# Editing a minibinder against phosphoheptose isomerase

The starting design was a 66-residue minibinder whose second and third helices lay against phosphoheptose isomerase from Gammaproteobacteria. All structures and binding effects described here were computed, and none was measured.

Target sequence: MTDEHYDRTAASFHRRIETIANAVDSMAPGLAAATSLLAQAILDDRKVLVCACGRDATLGAHVAATLRTPLESGPPLPAIALCSDSAEGDTQLWRDLRTLSRDGDILLCIDSSSGAAIAQKFIQFAGTRNLVTVAMSENLEVNGGSCIEIHTADADQRSELALMASHCLREHLKQLLVGE

Starting design: MTADEAALAAIESVRAAGNELTAEELDWVRRLFRWLKRHGGDGPDYIRRVVRSRLLASVAERARRQ

Predicted complex (target, then binder):
Amino acid sequence: MTDEHYDRTAASFHRRIETIANAVDSMAPGLAAATSLLAQAILDDRKVLVCACGRDATLGAHVAATLRTPLESGPPLPAIALCSDSAEGDTQLWRDLRTLSRDGDILLCIDSSSGAAIAQKFIQFAGTRNLVTVAMSENLEVNGGSCIEIHTADADQRSELALMASHCLREHLKQLLVGE
Amino acid sequence: MTADEAALAAIESVRAAGNELTAEELDWVRRLFRWLKRHGGDGPDYIRRVVRSRLLASVAERARRQ
């Protein structure tokens, strides 16, 4: 039954290909806006605070590390992860966010949940501190910021799209900051 | 050559090729140059290359929109 295992694998990848193709229209405008916002903040000596909770916490850590990993000889991008395994964010997360954030910093939040409850809390916090918010989440209004809209029902695929968006964001930042 | 001279040479090379540069493009390059000096360990040749590349990309993008 080797052919059955191959067919199941192929079907799984085909579903992902379809999801990726369908995601471009919803993600591209937010990615373009986010690239501009991050580049402006970076050139103004600000940093990116990558915030994620619950199941997104390890992805948040990866995204921060991705931004700090230079693609070529250019400078690494100034990003740190403020993440918590707690779905609501633990006391330490909110304390670190209050302590480390500065006017003009980017709050990049990742919330793959339906309803985007924790992303809304991060947006609210950012408003009290004059932070620029970029959200990787279902569609949200982000005044003065950007939403990179992730629109699929499968939670695993939402995480996969957020990962792809983070790599794409780094590529766009490289092109915008150092060109081709 | 200094880093300042390299950035200026990059700007002048784009102008010498017949391109007019907007105030916004020049401001972006000044901020970019400041960032490269402060946070990169890069020499004048890298700065010249990056500044020139950024300006040419901006000019090409403007041309495509017309």
């Amino acid at each position: 039954m080797t052919d059955e295992h191959y067919d199941r694998t192929a079907a799984s990848f085909h579903r992902r290909i379809e999801t990726i193709a369908n995601a471009v229209d919803s993600m591209a405008p937010g990615l373009a806006a986010a690239t501009s916002l991050l580049a402006q903040a970076i050139l103004d000596d600000r940093k990116v605070l990558v915030c994620a909770c619950g199941r997104d916490a390890t992805l948040g850590a990866h995204v921060a590390a991705t931004l700090r990993t230079p693609l070529e000889s250019g400078p690494p991008l100034p990003a740190i992860a403020l993440c918590s395994d707690s779905a609501e964010g633990d006391t330490q997360l909110w304390r670190d966010l209050r302590t480390l954030s500065r006017d003009g910093d980017i709050l990049l939040c990742i919330d793959s949940s339906s309803g985007a409850a924790i992303a809304q809390k991060f947006i609210q916090f950012a408003g009290t501190r004059n932070l620029v918010t970029v959200a990787m989440s279902e569609n949200l209004e982000v005044n003065g910021g950007s939403c990179i809209e992730i629109h699929t029902a499968d939670a695993d695929q939402r995480s996969e799209l957020a990962l792809m968006a983070s790599h794409c964001l780094r590529e766009h930042l490289k092109q915008l900051l150092v060109g081709e | 050559m200094t880093a300042d001279e390299a950035a200026l040479a990059a700007i002048e090379s784009v102008r010498a090729a017949g391109n007019e540069l907007t105030a916004e493009e020049l401001d972006w390059v000044r901020r970019l140059f400041r960032w490269l000096k402060r946070h990169g360990g890069d020499g004048p040749d890298y700065i010249r290359r990056v500044v020139r590349s950024r300006l040419l990309a901006s000019v090409a993008e403007r041309a495509r929109r017309q």

Binder helix 2 supplied most of the contacts. Its Trp28, Leu32 and Trp35 covered a nonpolar target patch around Leu43, Leu176 and Leu177, while its Leu36 and His39 rested on target Pro75. Binder Arg31 and Arg38 formed salt bridges with target Asp44 and Asp45, respectively. From helix 3, Tyr46 touched target Gly74, Val50 met target Val178, and Arg54 hydrogen-bonded to the backbone of target Leu176.

Each candidate was made from and compared with the reference, meaning the best design up to that point.

## Asparagine in place of Arg54

Computed binding went down with asparagine in place of binder Arg54, and the edit was dropped. Arginine had reached the backbone of target Leu176, a distance the much shorter asparagine may have been unable to span. The candidate could not be placed reliably on the target.

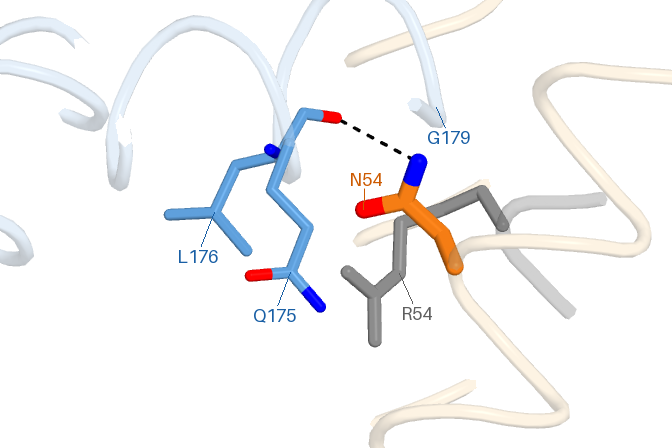
Asparagine (orange) in place of binder Arg54 (gray), with target Gln175, Leu176 and Gly179 in blue. Throughout, dashed lines are the polar contacts of just the one model drawn; the text goes by what most predictions agree on, which may be fewer bonds.

## Phenylalanine in place of Ser53

With phenylalanine in place of binder Ser53, the candidate was about level by the score, so the reference stood. Serine had only grazed target Val178, Gly179 and Glu180. The new complex was too uncertain to show whether the ring found a partner.

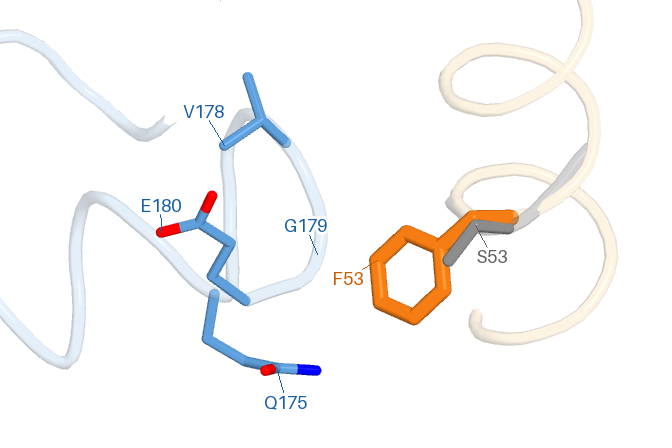
Phenylalanine in place of binder Ser53, near target Val178, Gly179 and Glu180.

## Glutamine in place of Arg54

Glutamine in place of binder Arg54 left computed binding essentially unchanged and was not adopted. It kept the hydrogen bond to the backbone of target Leu176 and added one to that of Gly179. Since glutamine is neutral and longer than asparagine, reach and hydrogen bonding seemed to matter more here than charge.

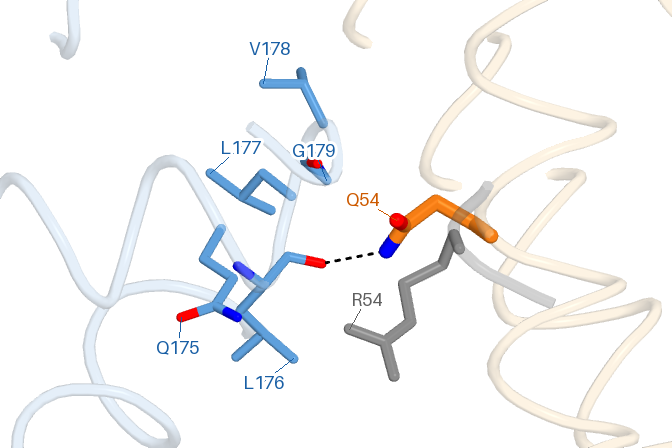
Glutamine in place of binder Arg54, beside target Gln175 through Gly179.

## Isoleucine in place of Leu32, glutamine in place of Arg54

The candidate combining isoleucine in place of binder Leu32 with glutamine in place of Arg54 was inferior by the score and was set aside. The original residues had contacted target Leu177 and Leu176, respectively, but no dependable arrangement emerged for their replacements. Glutamine alone had made little difference, which pointed to isoleucine, whose branch near the backbone may have fitted poorly.

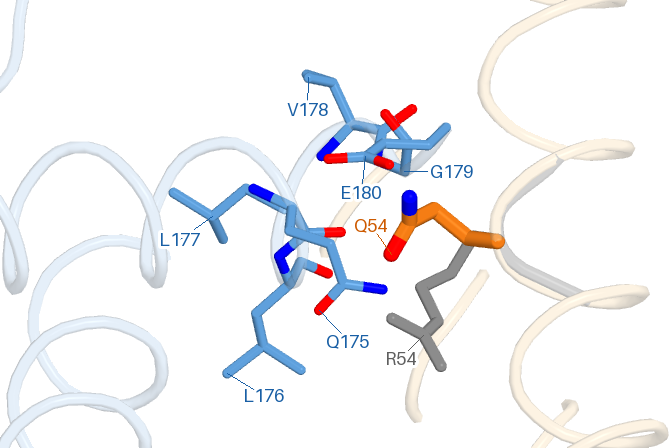
Glutamine in place of binder Arg54, laid onto the reference pose beside target Gln175 through Glu180.

## Alanine in place of Tyr46

Computed binding held about steady with alanine in place of binder Tyr46, and the reference was retained. The ring's contact with target Gly74 disappeared, as did that of binder Leu32 with target Leu177. Other contacts may have compensated: binder Arg31 hydrogen-bonded to target Gln40, binder Val50 met target Ser73, and binder Ser53 bonded to the backbone of target Val178.

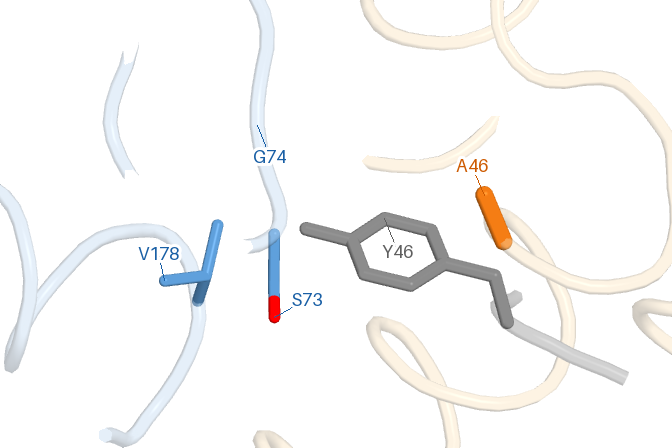
Alanine in place of binder Tyr46, with target Ser73, Gly74 and Val178.

## Threonine in place of Asp42, isoleucine in place of Arg54

Together, threonine in place of binder Asp42 and isoleucine in place of Arg54 sent computed binding down, and neither was kept. Asp42, in a binder loop, had only brushed target Ser73 and Pro75. Isoleucine's side chain could not replace arginine's hydrogen bond to target Leu176, a plausible cost, but the candidate's placement was uncertain and neither edit was tried alone.

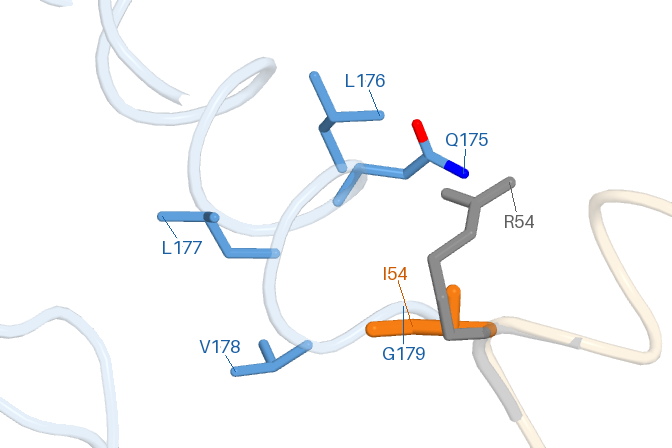
Isoleucine in place of binder Arg54, overlaid on the reference pose near target Gln175 through Gly179.

## Arginine in place of Ala57

Computed binding went up with arginine in place of binder Ala57, and this candidate became the reference. Alanine had made no lasting contact from helix 3, whereas the long arginine donated a hydrogen bond to the backbone of target Gln175. That bond apparently outweighed the loss of packing by binder Leu32 against target Leu177 and by binder Arg38 against target Asp45.

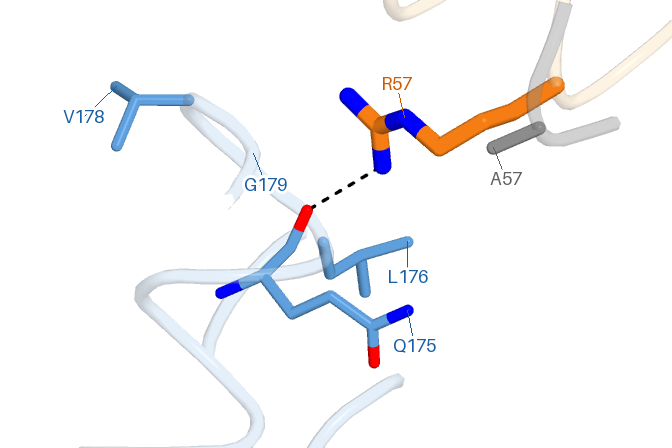
Arginine in place of binder Ala57, with target Gln175, Leu176, Val178 and Gly179.

## Tyrosine in place of Trp35

Tyrosine in place of binder Trp35 was far inferior by the score, so tryptophan stayed. Its double ring had sat at the center of the interface, touching target Ile42, Leu43, Pro75, Leu77 and Leu177. The smaller, more polar tyrosine probably could not bridge that nonpolar surface, although no trustworthy structure was available to confirm this.

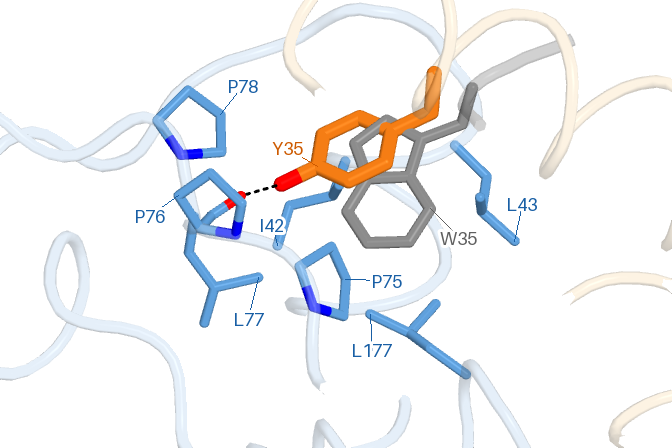
Tyrosine in place of binder Trp35, among target Ile42, Leu43, Pro75, Leu77 and Leu177.

## Tyrosine in place of Arg31

With tyrosine in place of binder Arg31, computed binding went down sharply, and the edit was discarded. In the reference, this arginine had paired with target Asp44 and hydrogen-bonded to the backbone of target Gln40. Where tyrosine sat remained unclear, but a neutral ring could not supply the salt bridge, which likely contributed to the drop.

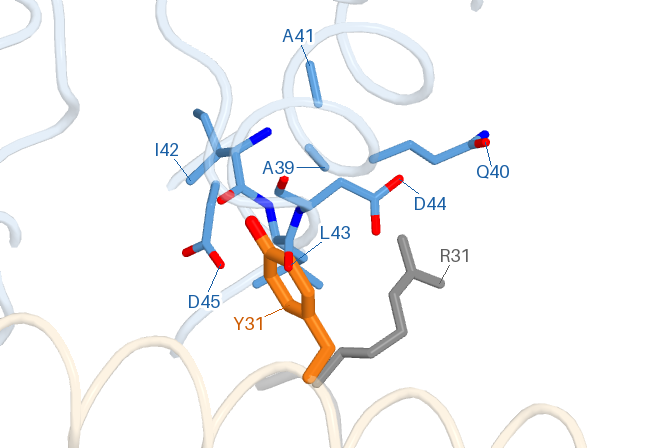
Tyrosine in place of binder Arg31, superimposed on the reference pose beside target Ala39 through Asp45.

## Alanine in place of Leu32

Alanine in place of binder Leu32 made the candidate far inferior by the score, and leucine was retained. Leucine's faint contacts with target Leu43 and Leu177 in this reference did not explain so large an effect, and the candidate had no well-defined position. Leucine may have supported the neighboring aromatic residues or the binder's own fold.

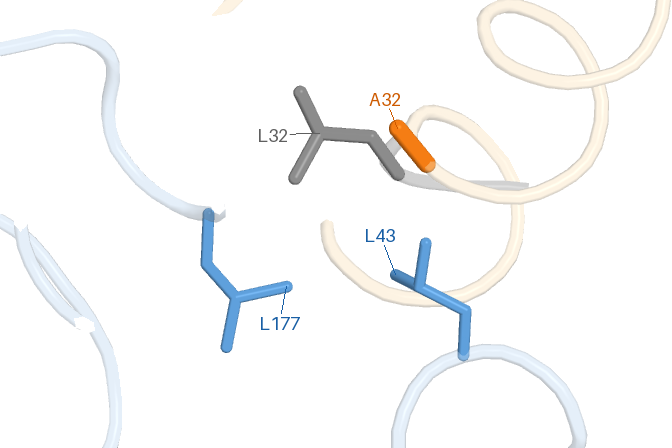
Alanine in place of binder Leu32, with target Leu43 and Leu177.

## Arginine in place of His39

Arginine in place of binder His39 brought computed binding down and was not carried forward. Both side chains lay against target Pro75, and binder Arg38 regained its packing against target Asp45. However, binder Trp35 lost target Leu77 and Leu177, and binder Leu36 lost target Pro75, suggesting that the edit unsettled the nonpolar center.

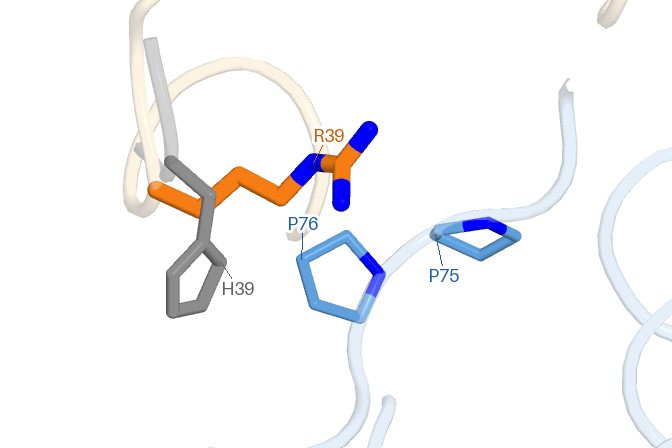
Arginine in place of binder His39, beside target Pro75 and Pro76.

## Glutamate in place of Arg57

By the score, glutamate in place of binder Arg57 was inferior, so arginine remained. The hydrogen bond to the backbone of target Gln175 gave way to a glancing contact. Charged glutamate could not donate to a backbone carbonyl, which supported the idea that this position benefited from a long donor.

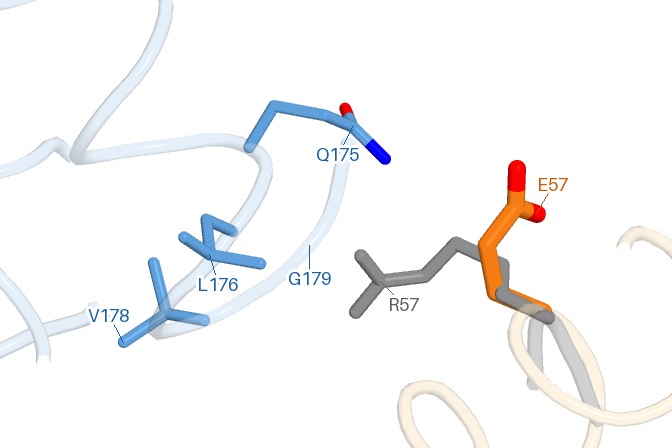
Glutamate in place of binder Arg57, near target Gln175, Leu176, Val178 and Gly179.

## Phenylalanine in place of Gly41, glutamate in place of Ala60

The candidate with phenylalanine in place of binder Gly41 and glutamate in place of Ala60 was superior by the score, and both edits entered the reference. Where glycine had made no stable contact, the ring reached from the binder's loop across target Ser73, Gly74 and Pro75, a stretch whose exposed backbone and proline suited a flat aromatic face. Position 60, on helix 3, had no steady partner before or after.

Binder Leu32 also settled against target Leu43 and Leu177, while binder Asp42 and Tyr46 lost their packing against target Ser73 and Gly74, respectively. The contacts made the ring a plausible contributor, but the effects of the two edits could not be separated.

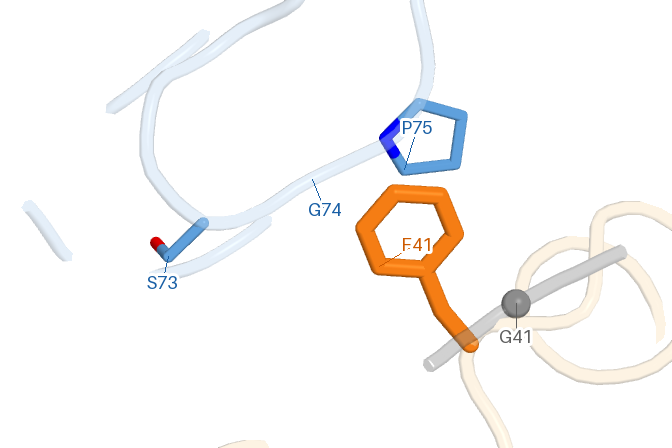
Phenylalanine in place of binder Gly41, with target Ser73, Gly74 and Pro75.

## Phenylalanine in place of Trp28

With phenylalanine in place of binder Trp28, computed binding went up, giving a new reference. The smaller ring gave up target Ala39 but stayed against Gln40, Leu43 and Leu176, and binder Arg31 gained a hydrogen bond to target Gln40. A more compact aromatic may have covered the patch while leaving the nearby arginine more room.

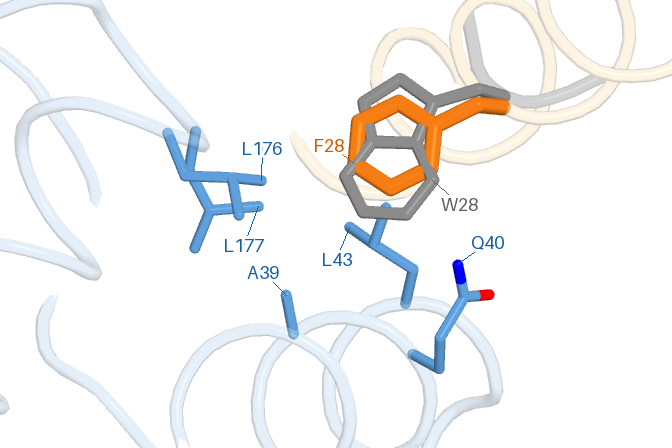
Phenylalanine in place of binder Trp28, among target Ala39, Gln40, Leu43 and Leu176.

## Methionine in place of Leu32

Methionine in place of binder Leu32 proved inferior by the score and was dropped. It only skimmed target Leu43 and Leu177, against which leucine had packed, and binder Trp35 lost its contact with target Leu77. Taken with the isoleucine and alanine candidates, this suggested that leucine's shape mattered beyond its being nonpolar.

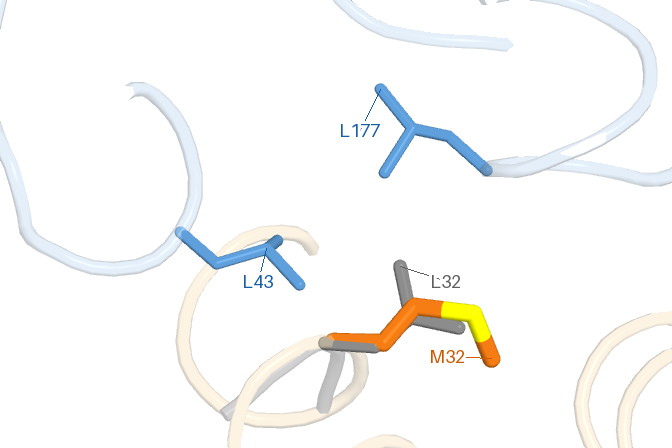
Methionine in place of binder Leu32, beside target Leu43 and Leu177.

## Isoleucine in place of Phe41

Computed binding went down with isoleucine in place of binder Phe41, leaving the reference as it was. Isoleucine still met target Gly74 and Pro75 but no longer covered Ser73, although binder Tyr46 gained a hydrogen bond to that serine. The broad ring seemed to match this target loop better than a branched aliphatic side chain.

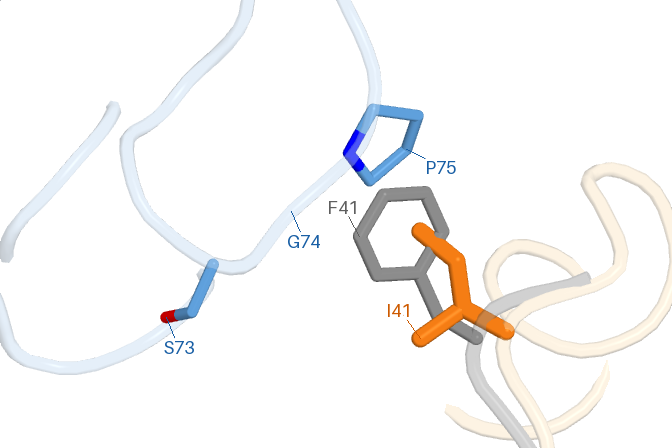
Isoleucine in place of binder Phe41, near target Ser73, Gly74 and Pro75.

## The final design and the target's preferences

The best design carried phenylalanine in place of both Trp28 and Gly41, arginine in place of Ala57 and glutamate in place of Ala60. It was far superior to the start by the score, and its interface was predicted with confidence.

Final design: MTADEAALAAIESVRAAGNELTAEELDFVRRLFRWLKRHGFDGPDYIRRVVRSRLLRSVEERARRQ

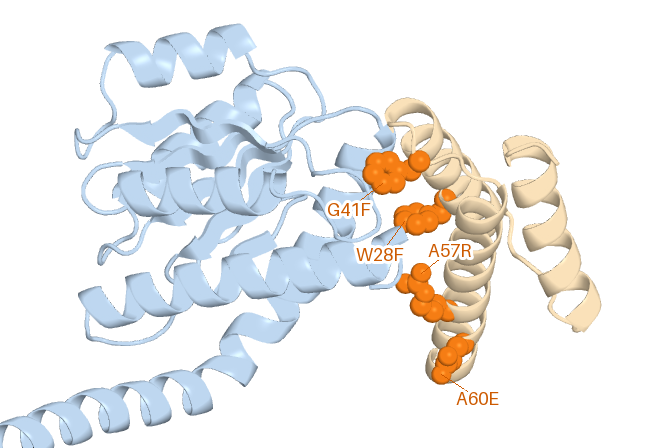
The whole final complex, with the target pale blue, the binder pale orange and side chains that differ from the start as orange spheres.

The predictions favored a closely fitted nonpolar center on binder helix 2, with phenylalanine at 28, leucine at 32 and tryptophan at 35 over target Leu43, Leu176 and Leu177. Beside it, binder Leu36, His39 and an aromatic ring at 41 gathered around target Pro75. At the polar edges, the favored design had arginines at 31 and 38 facing target Asp44 and Asp45, and long hydrogen-bond donors reaching the target backbone: arginine at 57 for Gln175, and arginine at 54 for Leu176, where glutamine served about equally. Binder Arg34 also bonded to the backbone of target Leu43, though it, like Leu36 and Arg38, was never edited.

Binder positions 46 and 53 tolerated the replacements tried, and the value of Glu60 remained unresolved. The predictions weighed most heavily against tyrosine at 31 or 35 and alanine at 32. They also disfavored methionine and probably isoleucine at 32, arginine at 39, isoleucine at 41, asparagine at 54 and glutamate at 57.